The target is an antibiotic biosynthesis monooxygenase (possibly a single domain of a longer protein) from Actinomycetota, and the binder is an 82-residue minibinder.

Target sequence: MIVVTEHRAGDDFLAPATQLLEVLAAAEGFISGQVGRSPDEPDIWIVSTRWRDVGSMRRGFGSFDAKVAAAPVMLSASDRVSAYEVLVQATPGELVDRSSDRA
Starting binder, the first template: SGIDVLVYIIVRDKKTGEKYVLIFETEGDKMESLPLDGLPMVEADISKAKTVREVIDILKEEIKKKLPDYEVVGKNYINFNN

Computed backbone of the complex, before any changes:
């Protein structure tokens, strides 16, 4: 599972977004996460996380500490859908079909 | 309802323009906002909702009733249904 949120914010976004990733990275089943900023539109940011399955994603985001850390991040969130199934995954030299990641 | 969702509703104080996020998570047939930032808790009955859109529409109506000095200015959600 992938969760991606898009945000319009100033440079003060990085600190709360980093804190949210730190909380989520401690959750069981967290795989990876990133905070990105568009170099072409530097007030546009993404927060991206990858999760083993829907259950780990649910427990990660549903924790009290994650909700508290998410509040200042979500103030600037766009209305775009955020949760995605991973249908195909690639690593260097490998392509894997990952249909039905949902438990 | 069978809808398992985490919903973020962004509200703005009509007088100050300050923004706050209300965080709702499904608990059976209802949702309650997490009491952050000193705002009153908002509770909603979602038993009749069949979609996440219907859940969000119900939440917006309950916010309008409970928090008349605020306006909804955004939303986001994570749907946990398979």
């Amino acid at each position: 599972m992938i969760v991606v949120t898009e945000h319009r914010a100033g440079d003060d976004f990085l600190a709360p977004a980093t804190q949210l990733l730190e909380v989520l990275a401690a959750a069981e089943g967290f795989i990876s996460g990133q905070v990105g900023r568009s170099p072409d539109e530097p007030d546009i940011w993404i927060v991206s996380t990858r999760w083993r399955d829907v259950g780990s994603m649910r427990r990660g985001f549903g924790s009290f500490d994650a909700k508290v850390a998410a509040a200042p991040v979500m103030l600037s969130a766009s209305d775009r859908v955020s949760a995605y199934e991973v249908l195909v995954q690639a690593t260097p030299g490998e392509l894997v079909d990952r249909s039905s990641d949902r438990a | 309802s069978g809808i398992d969702v985490l919903v973020y509703i962004i509200v703005r104080d009509k007088k100050t323009g300050e923004k706050y996020v209300l965080i709702f998570e499904t608990e059976g047939d209802k949702m309650e906002s997490l009491p952050l930032d000193g705002l009153p808790m908002v509770e909603a009955d979602i038993s009749k909702a069949k979609t996440v859109r219907e859940v969000i529409d119900i939440l917006k109506e309950e916010i309008k009733k409970k928090l008349p000095d605020y306006e909804v200015v955004g939303k986001n959600y994570i749907n946990f249904n398979n």

All structures and effects described here are computed, the effects from interface scores, and none has been tested by experiment.

The first variant combines L6V on strand 1 of the binder with E25K on strand 2. Computed binding goes down. In the template, Leu6 rests against target Phe61 and Glu25 forms a salt bridge with target Lys67. Val6 has no steady contact with the target, while Lys25 lies against target Gly62 and Lys67. The likely reason is a smaller hydrophobic side chain in one place and two like charges brought together in the other. The template is unchanged.

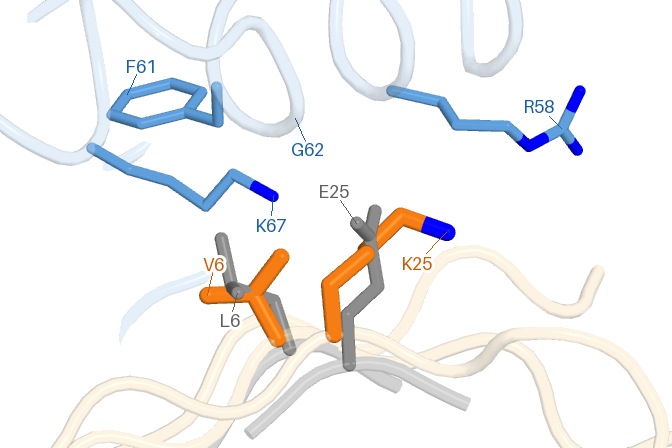
Close-up of L6V and E25K near target Arg58, Phe61, Gly62 and Lys67, with the old side chains gray, the new ones orange and the target residues blue. In every panel, a dashed line is a polar contact in that particular model; the text counts only contacts that most of the models share.

Next come L36Y and F80Y, both in binder loops. This variant is a poorer predicted binder than the template, which stays in place. Leu36 touches target Val68; Tyr36 keeps that contact and adds target Ala71. Residue 80 stays against target Met57 and Arg58 with either ring. The direct contacts therefore do not explain the drop, although binder Asp4 loses its packing against target Arg58 and Leu34 its contact with target Phe64.

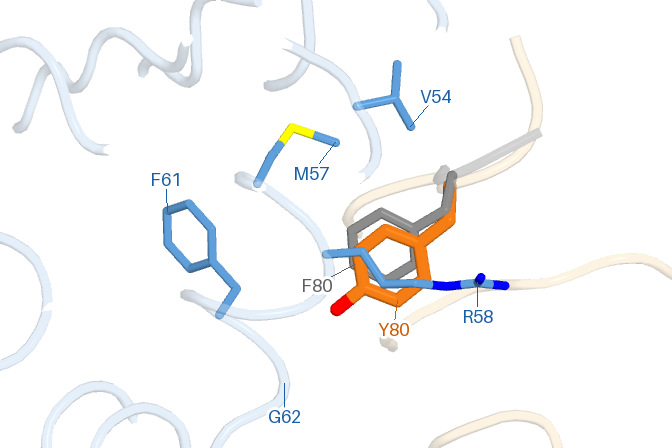
Close-up of F80Y with target Val54, Met57, Arg58, Phe61 and Gly62.

L6A and E25V return to the two strand positions of the first variant. The pair is strongly disfavored by the calculation, and the template is kept. Ala6 no longer reaches target Phe61 steadily. Val25 still lies against target Lys67 but cannot pair with its charge. Loss of hydrophobic bulk and loss of a salt bridge both plausibly contribute, and the variant does not separate them.

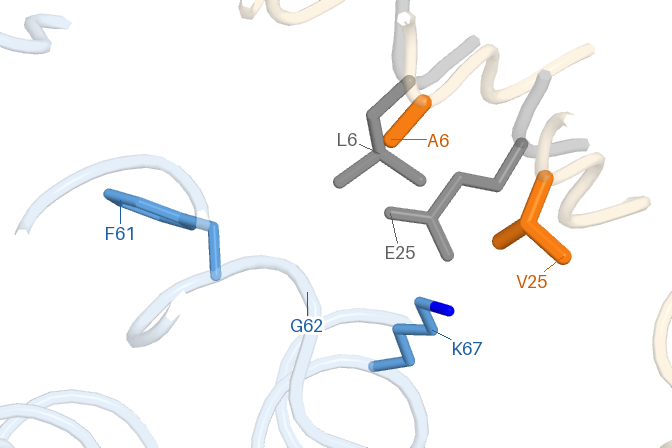
Close-up of L6A and E25V with target Phe61, Gly62 and Lys67.

The following variant carries K19R on strand 2 and L36A in the loop. Computed binding goes down, so neither replacement is carried forward. Residue 19 sits at the margin, with only marginal contact to target Leu75 as either Lys or Arg. Leu36, by contrast, covers target Val68, and Ala36 leaves it without a steady partner. The shorter side chain at position 36 is the likelier cause, though the two replacements are not tested apart.

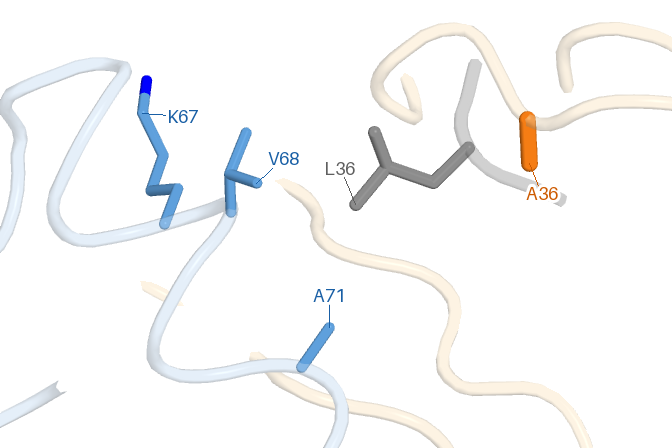
Close-up of L36A with target Lys67, Val68 and Ala71.

L6K and I23N place polar side chains on strands 1 and 2. The result is a much poorer predicted binder, and the template stands. Lys6 still lies against target Phe61. Ile23 normally packs against target Lys67 and Ala71, but Asn23 has only a slight contact with Lys67 and none with Ala71. The probable cost is polarity within a largely hydrophobic patch; a new contact between binder Phe80 and target Val54 does not make up for it.

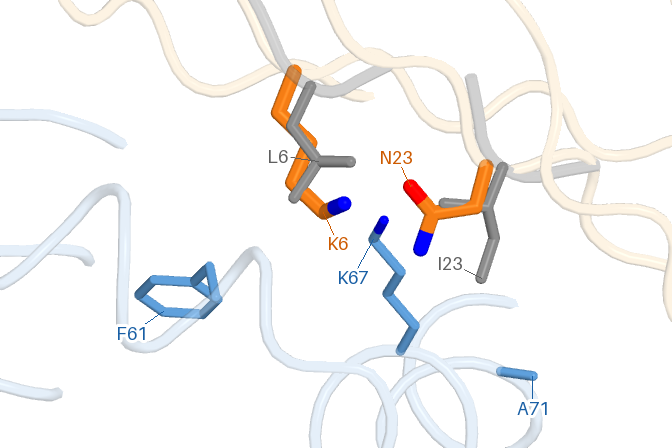
Close-up of L6K and I23N with target Phe61, Lys67 and Ala71.

I23V on strand 2 is paired with K75F on strand 5. Computed binding is essentially unchanged, and the template is retained. Val23 keeps target Lys67 but gives up Ala71. Lys75 makes a salt bridge and a backbone hydrogen bond to target Asp79; Phe75 loses both and packs against Asp79 instead. An exposed ion pair may contribute little net binding, which would fit this result, but offsetting effects of the two replacements are also possible.

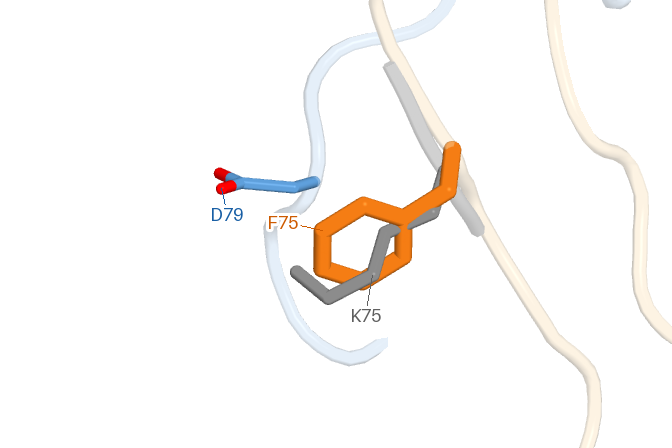
Close-up of K75F with target Asp79.

L36E in the loop and N76D on strand 5 each introduce an acidic side chain. Together they are strongly disfavored by the calculation, and the template does not change. Glu36 loses the contact with target Val68. The side chain of Asn76 hydrogen-bonds to the backbone of target Ser78 and Arg80 and also to Ser82; Asp76 retains only the bond to Ser82, while touching target Met74 and Ala77. A charge beside hydrophobic Val68 is one plausible cause, and the lost hydrogen bonds are another.

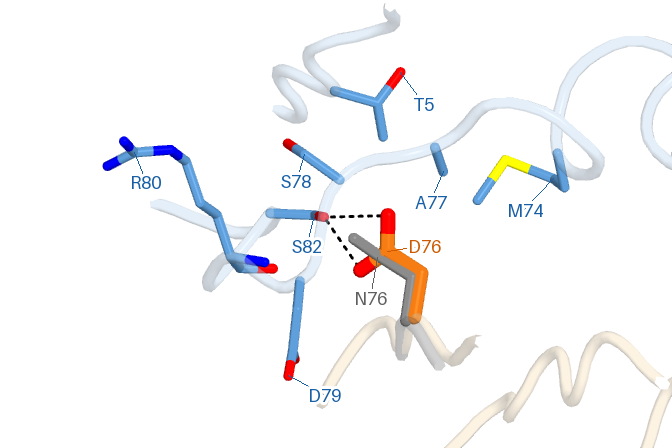
Close-up of N76D with target Thr5, Met74, Ala77, Ser78, Asp79, Arg80 and Ser82.

D4M on strand 1 is combined with I78Y on strand 5. The variant is a far poorer predicted binder, leaving the template as before. Asp4 forms a salt bridge with target Arg58, whereas Met4 makes only slight contact with it. Ile78 fills a hydrophobic site formed by target Val3, Met57 and Phe61. Tyr78 keeps Val3 and Phe61, loses Met57 and gains Met74. Removing the charge that matches Arg58 probably hurts, but the larger, more polar side chain at 78 may hurt as well.

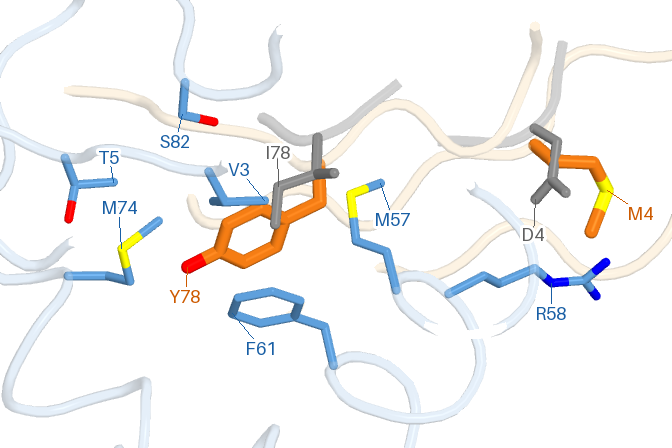
Close-up of D4M and I78Y with target Val3, Thr5, Met57, Arg58, Phe61, Met74 and Ser82.

L6H and Y77F alter strands 1 and 5. Computed binding goes down, and the template is kept. His6 still touches target Phe61, and residue 77 still hydrogen-bonds to target Ser82 through its own backbone, which the replacement leaves in place. The more polar side chain at position 6 is a reasonable suspect. Contacts also slip elsewhere: the backbone bond from Lys75 to target Asp79, the bond from Asn76 to target Ser82, and the packing of Ile78 on target Met57.

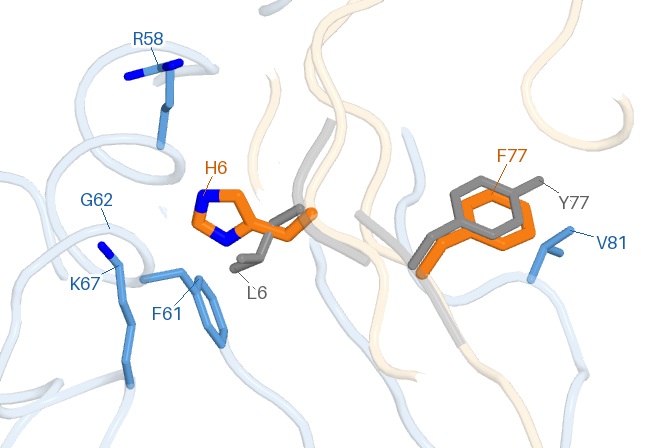
Close-up of L6H and Y77F with target Arg58, Phe61, Gly62, Lys67 and Val81.

With L6A and I23H, two neighboring strands lose aliphatic bulk. The calculation strongly disfavors the pair, and the template remains. Ala6 has no steady contact with target Phe61, and His23 keeps target Lys67 but not Ala71. His is more polar than Ile and, when protonated, shares the positive charge of Lys67, so it probably suits this site poorly. How much of the loss belongs to each replacement is unresolved.

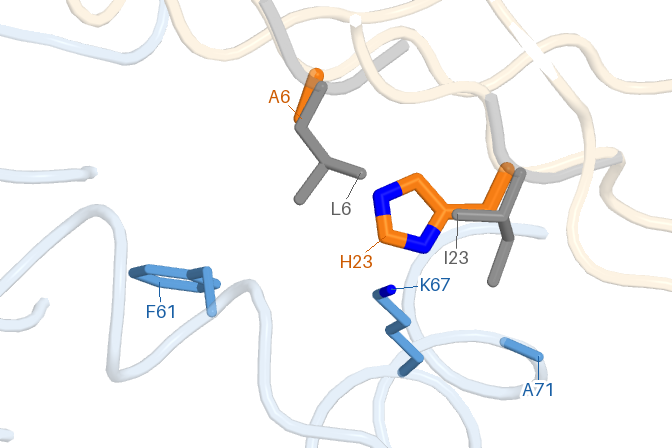
Close-up of L6A and I23H with target Phe61, Lys67 and Ala71.

I23V appears again, now with N76Q on strand 5. There is no real change in computed binding, and the template is not replaced. Val23 again touches target Lys67 without reaching Ala71. Gln76 keeps its hydrogen bonds to the backbone of target Ser78 and Arg80, loses the one to Ser82, and packs against Thr5 and Ala77 as well as Met74. Keeping an uncharged amide at position 76 probably explains why so much of this network survives.

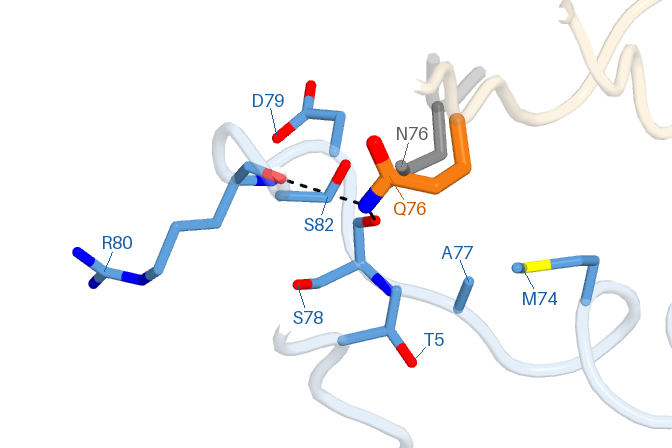
Close-up of N76Q with target Thr5, Met74, Ala77, Ser78, Asp79, Arg80 and Ser82.

D4E on strand 1 joins N76P on strand 5. Computed binding stays about level, and the template is retained. Glu4 preserves both the packing and the salt bridge with target Arg58, as expected from its identical charge. Pro76 loses every side-chain hydrogen bond of Asn76 but packs against target Met74 and Ala77. Those hydrogen bonds may therefore be worth little in the calculation, unless D4E offsets their loss.

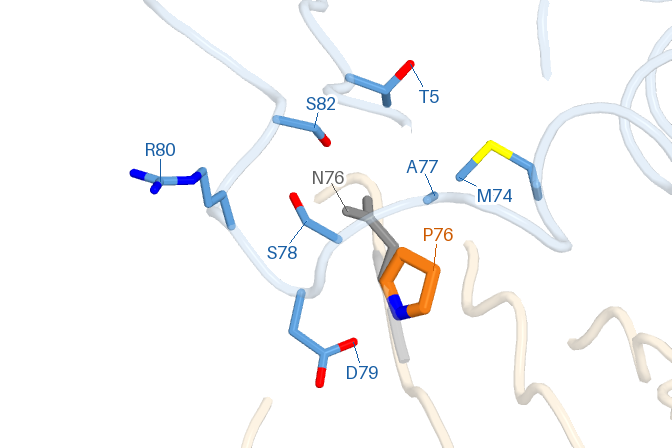
Close-up of N76P with target Thr5, Met74, Ala77, Ser78, Asp79, Arg80 and Ser82.

Y20F and V21K are adjacent replacements on strand 2. The variant is a far poorer predicted binder, and the template stays. Tyr20 makes only slight contact with target Leu75, while Val21 packs against target Met74 and Leu75. The model does not place this variant reliably on the target, so its new contacts cannot be read. A charged Lys facing two hydrophobic residues is the more likely problem.

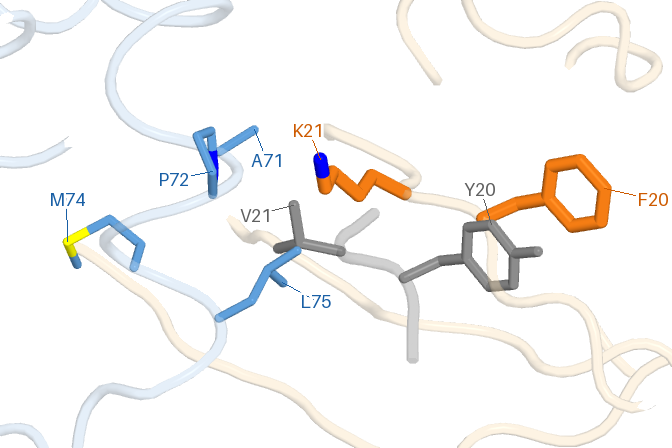
Close-up of Y20F and V21K with target Ala71, Pro72, Met74 and Leu75.

Y20M on strand 2 is tested with K75H on strand 5. Computed binding goes up, so both replacements are carried forward in a new template. Met20 makes the same slight contact with target Leu75 as Tyr20 did. His75 gives up the salt bridge and backbone hydrogen bond to target Asp79 and packs against that residue instead. The contacts do not account for the gain, since binder Ile10 also loses target Leu75 and Asn76 its bond to target Ser82. The gain belongs to the pair.

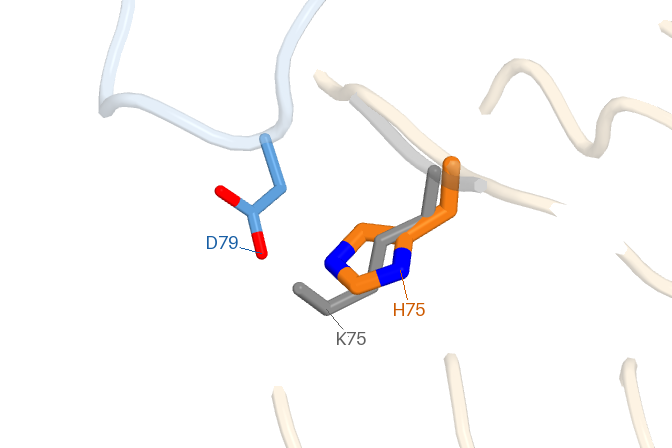
Close-up of K75H with target Asp79.

To this template are added E25Q on strand 2 and N82Q at the end of the chain. The result is a better predicted binder, and the template now carries Y20M, K75H, E25Q and N82Q. Gln25 exchanges the salt bridge with target Lys67 for a hydrogen bond and packing against the same residue. Gln82 moves from slight contact with target Arg102 to packing on target Val54. The longer side chain at 82 may help by reaching this surface, but neither replacement can be credited alone.

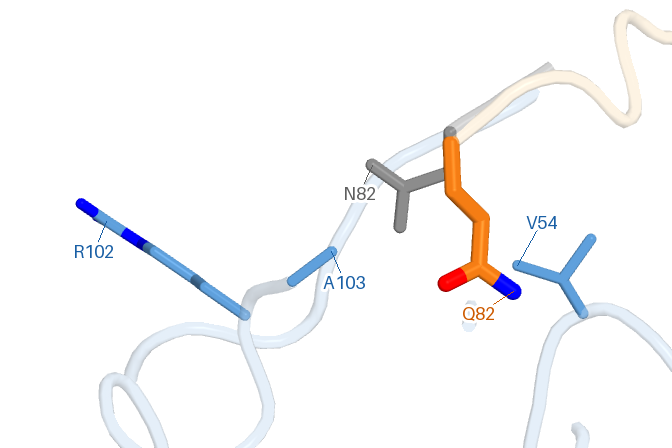
Close-up of N82Q with target Val54, Arg102 and Ala103.

L34I in the loop and N76Q on strand 5 are introduced together. Computed binding goes down, and the updated template is kept. Leu34 spans target Phe64 and Lys67, but Ile34 touches only Lys67. Gln76 keeps its bonds to the backbone of target Ser78 and Arg80 and adds packing on Thr5 and Ala77. Since N76Q was tolerated earlier, alongside I23V in the first template, suspicion falls on the branched side chain at 34.

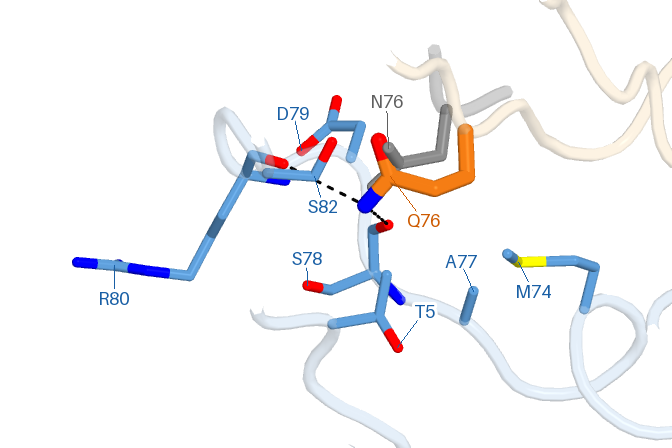
Close-up of N76Q with target Thr5, Met74, Ala77, Ser78, Asp79, Arg80 and Ser82.

L34I is then paired with I23V. This variant too is disfavored by the calculation, and the template holds. Ile34 again misses target Phe64, though it touches Lys67 and Val68. Val23 keeps Lys67 and loses Ala71, as it did in two earlier variants that scored level with their template. The comparison again points to L34I, with the caution that the template has since changed.

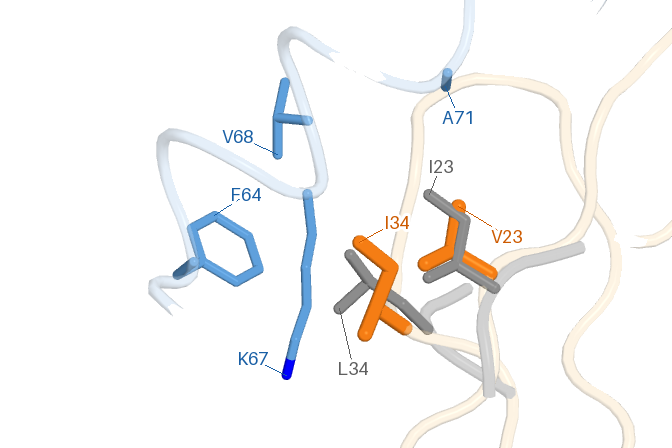
Close-up of I23V and L34I with target Phe64, Lys67, Val68 and Ala71.

I23E on strand 2 and F80D in the loop each replace a hydrophobic residue with an acid. Computed binding falls sharply, and the template is unchanged. Ile23 had packed against target Lys67 and Ala71, and Phe80 against Met57 and Arg58. The variant has no reliably modelled position on the target, so any new contacts are unknown. The loss of two hydrophobic side chains is probably not repaid by acidic groups, even with Lys67 and Arg58 close by.

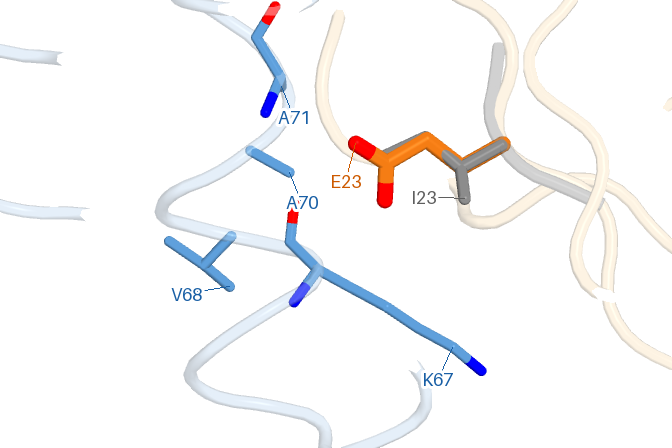
Close-up of I23E with target Lys67, Val68, Ala70 and Ala71.

L6G on strand 1 is combined with Q25R on strand 2. The pair makes a much poorer predicted binder, and the template is retained. Gly6 has no side chain to cover target Phe61, and Arg25 sets a positive charge near target Lys67 where Gln25 had formed a hydrogen bond. Both changes plausibly weaken the site, but the modelled placement is too uncertain to show how.

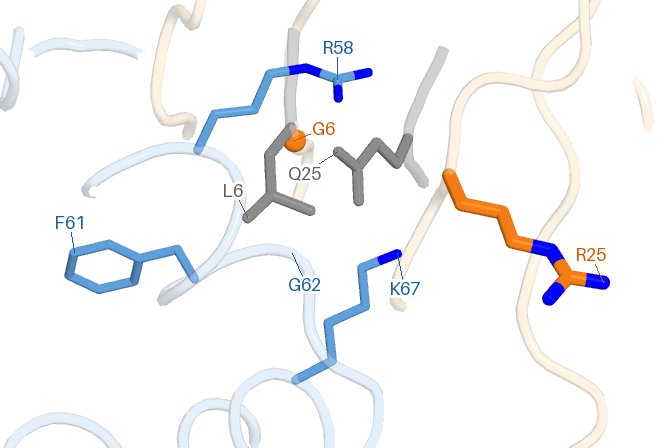
Close-up of L6G and Q25R with target Arg58, Phe61, Gly62 and Lys67.

The best predicted binder overall is therefore the template with Y20M, K75H, E25Q and N82Q, and it is computed to bind better than the starting design.

Final binder: SGIDVLVYIIVRDKKTGEKMVLIFQTEGDKMESLPLDGLPMVEADISKAKTVREVIDILKEEIKKKLPDYEVVGHNYINFNQ

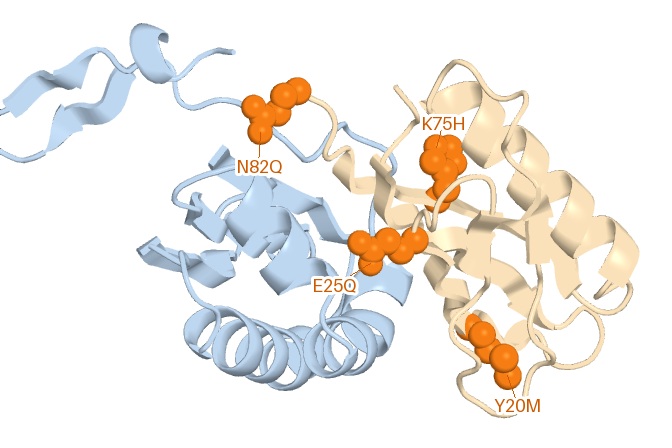
The whole final complex, with the target pale blue, the binder pale orange and the side chains that differ from the start shown as orange spheres.

For this target, the predictions favor a hydrophobic core with matched polar contacts around it. Position 6 wants Leu against target Phe61: every smaller or more polar replacement there belongs to a variant that scores worse. Position 23 wants an aliphatic side chain, Ile or Val, while Asn, His and Glu all coincide with large losses. Leu is the safest choice at 34 and 36, and Val21, Ile78 and Phe80 are best left hydrophobic, though their replacements were never tested alone.

Around this core, an acid at position 4 suits target Arg58, with Asp and Glu appearing interchangeable. Position 25, facing target Lys67, accepts Glu or Gln; Lys and Arg there accompany losses, as does Val. Position 75 does not appear to need a positive charge, and His is part of a favored pair. Position 76 tolerates Asn, Gln and perhaps Pro, whereas Asp appears only in a much poorer variant. What the predictions most consistently disfavor is a charged or strongly polar side chain in the hydrophobic patch, and lost bulk opposite Phe61.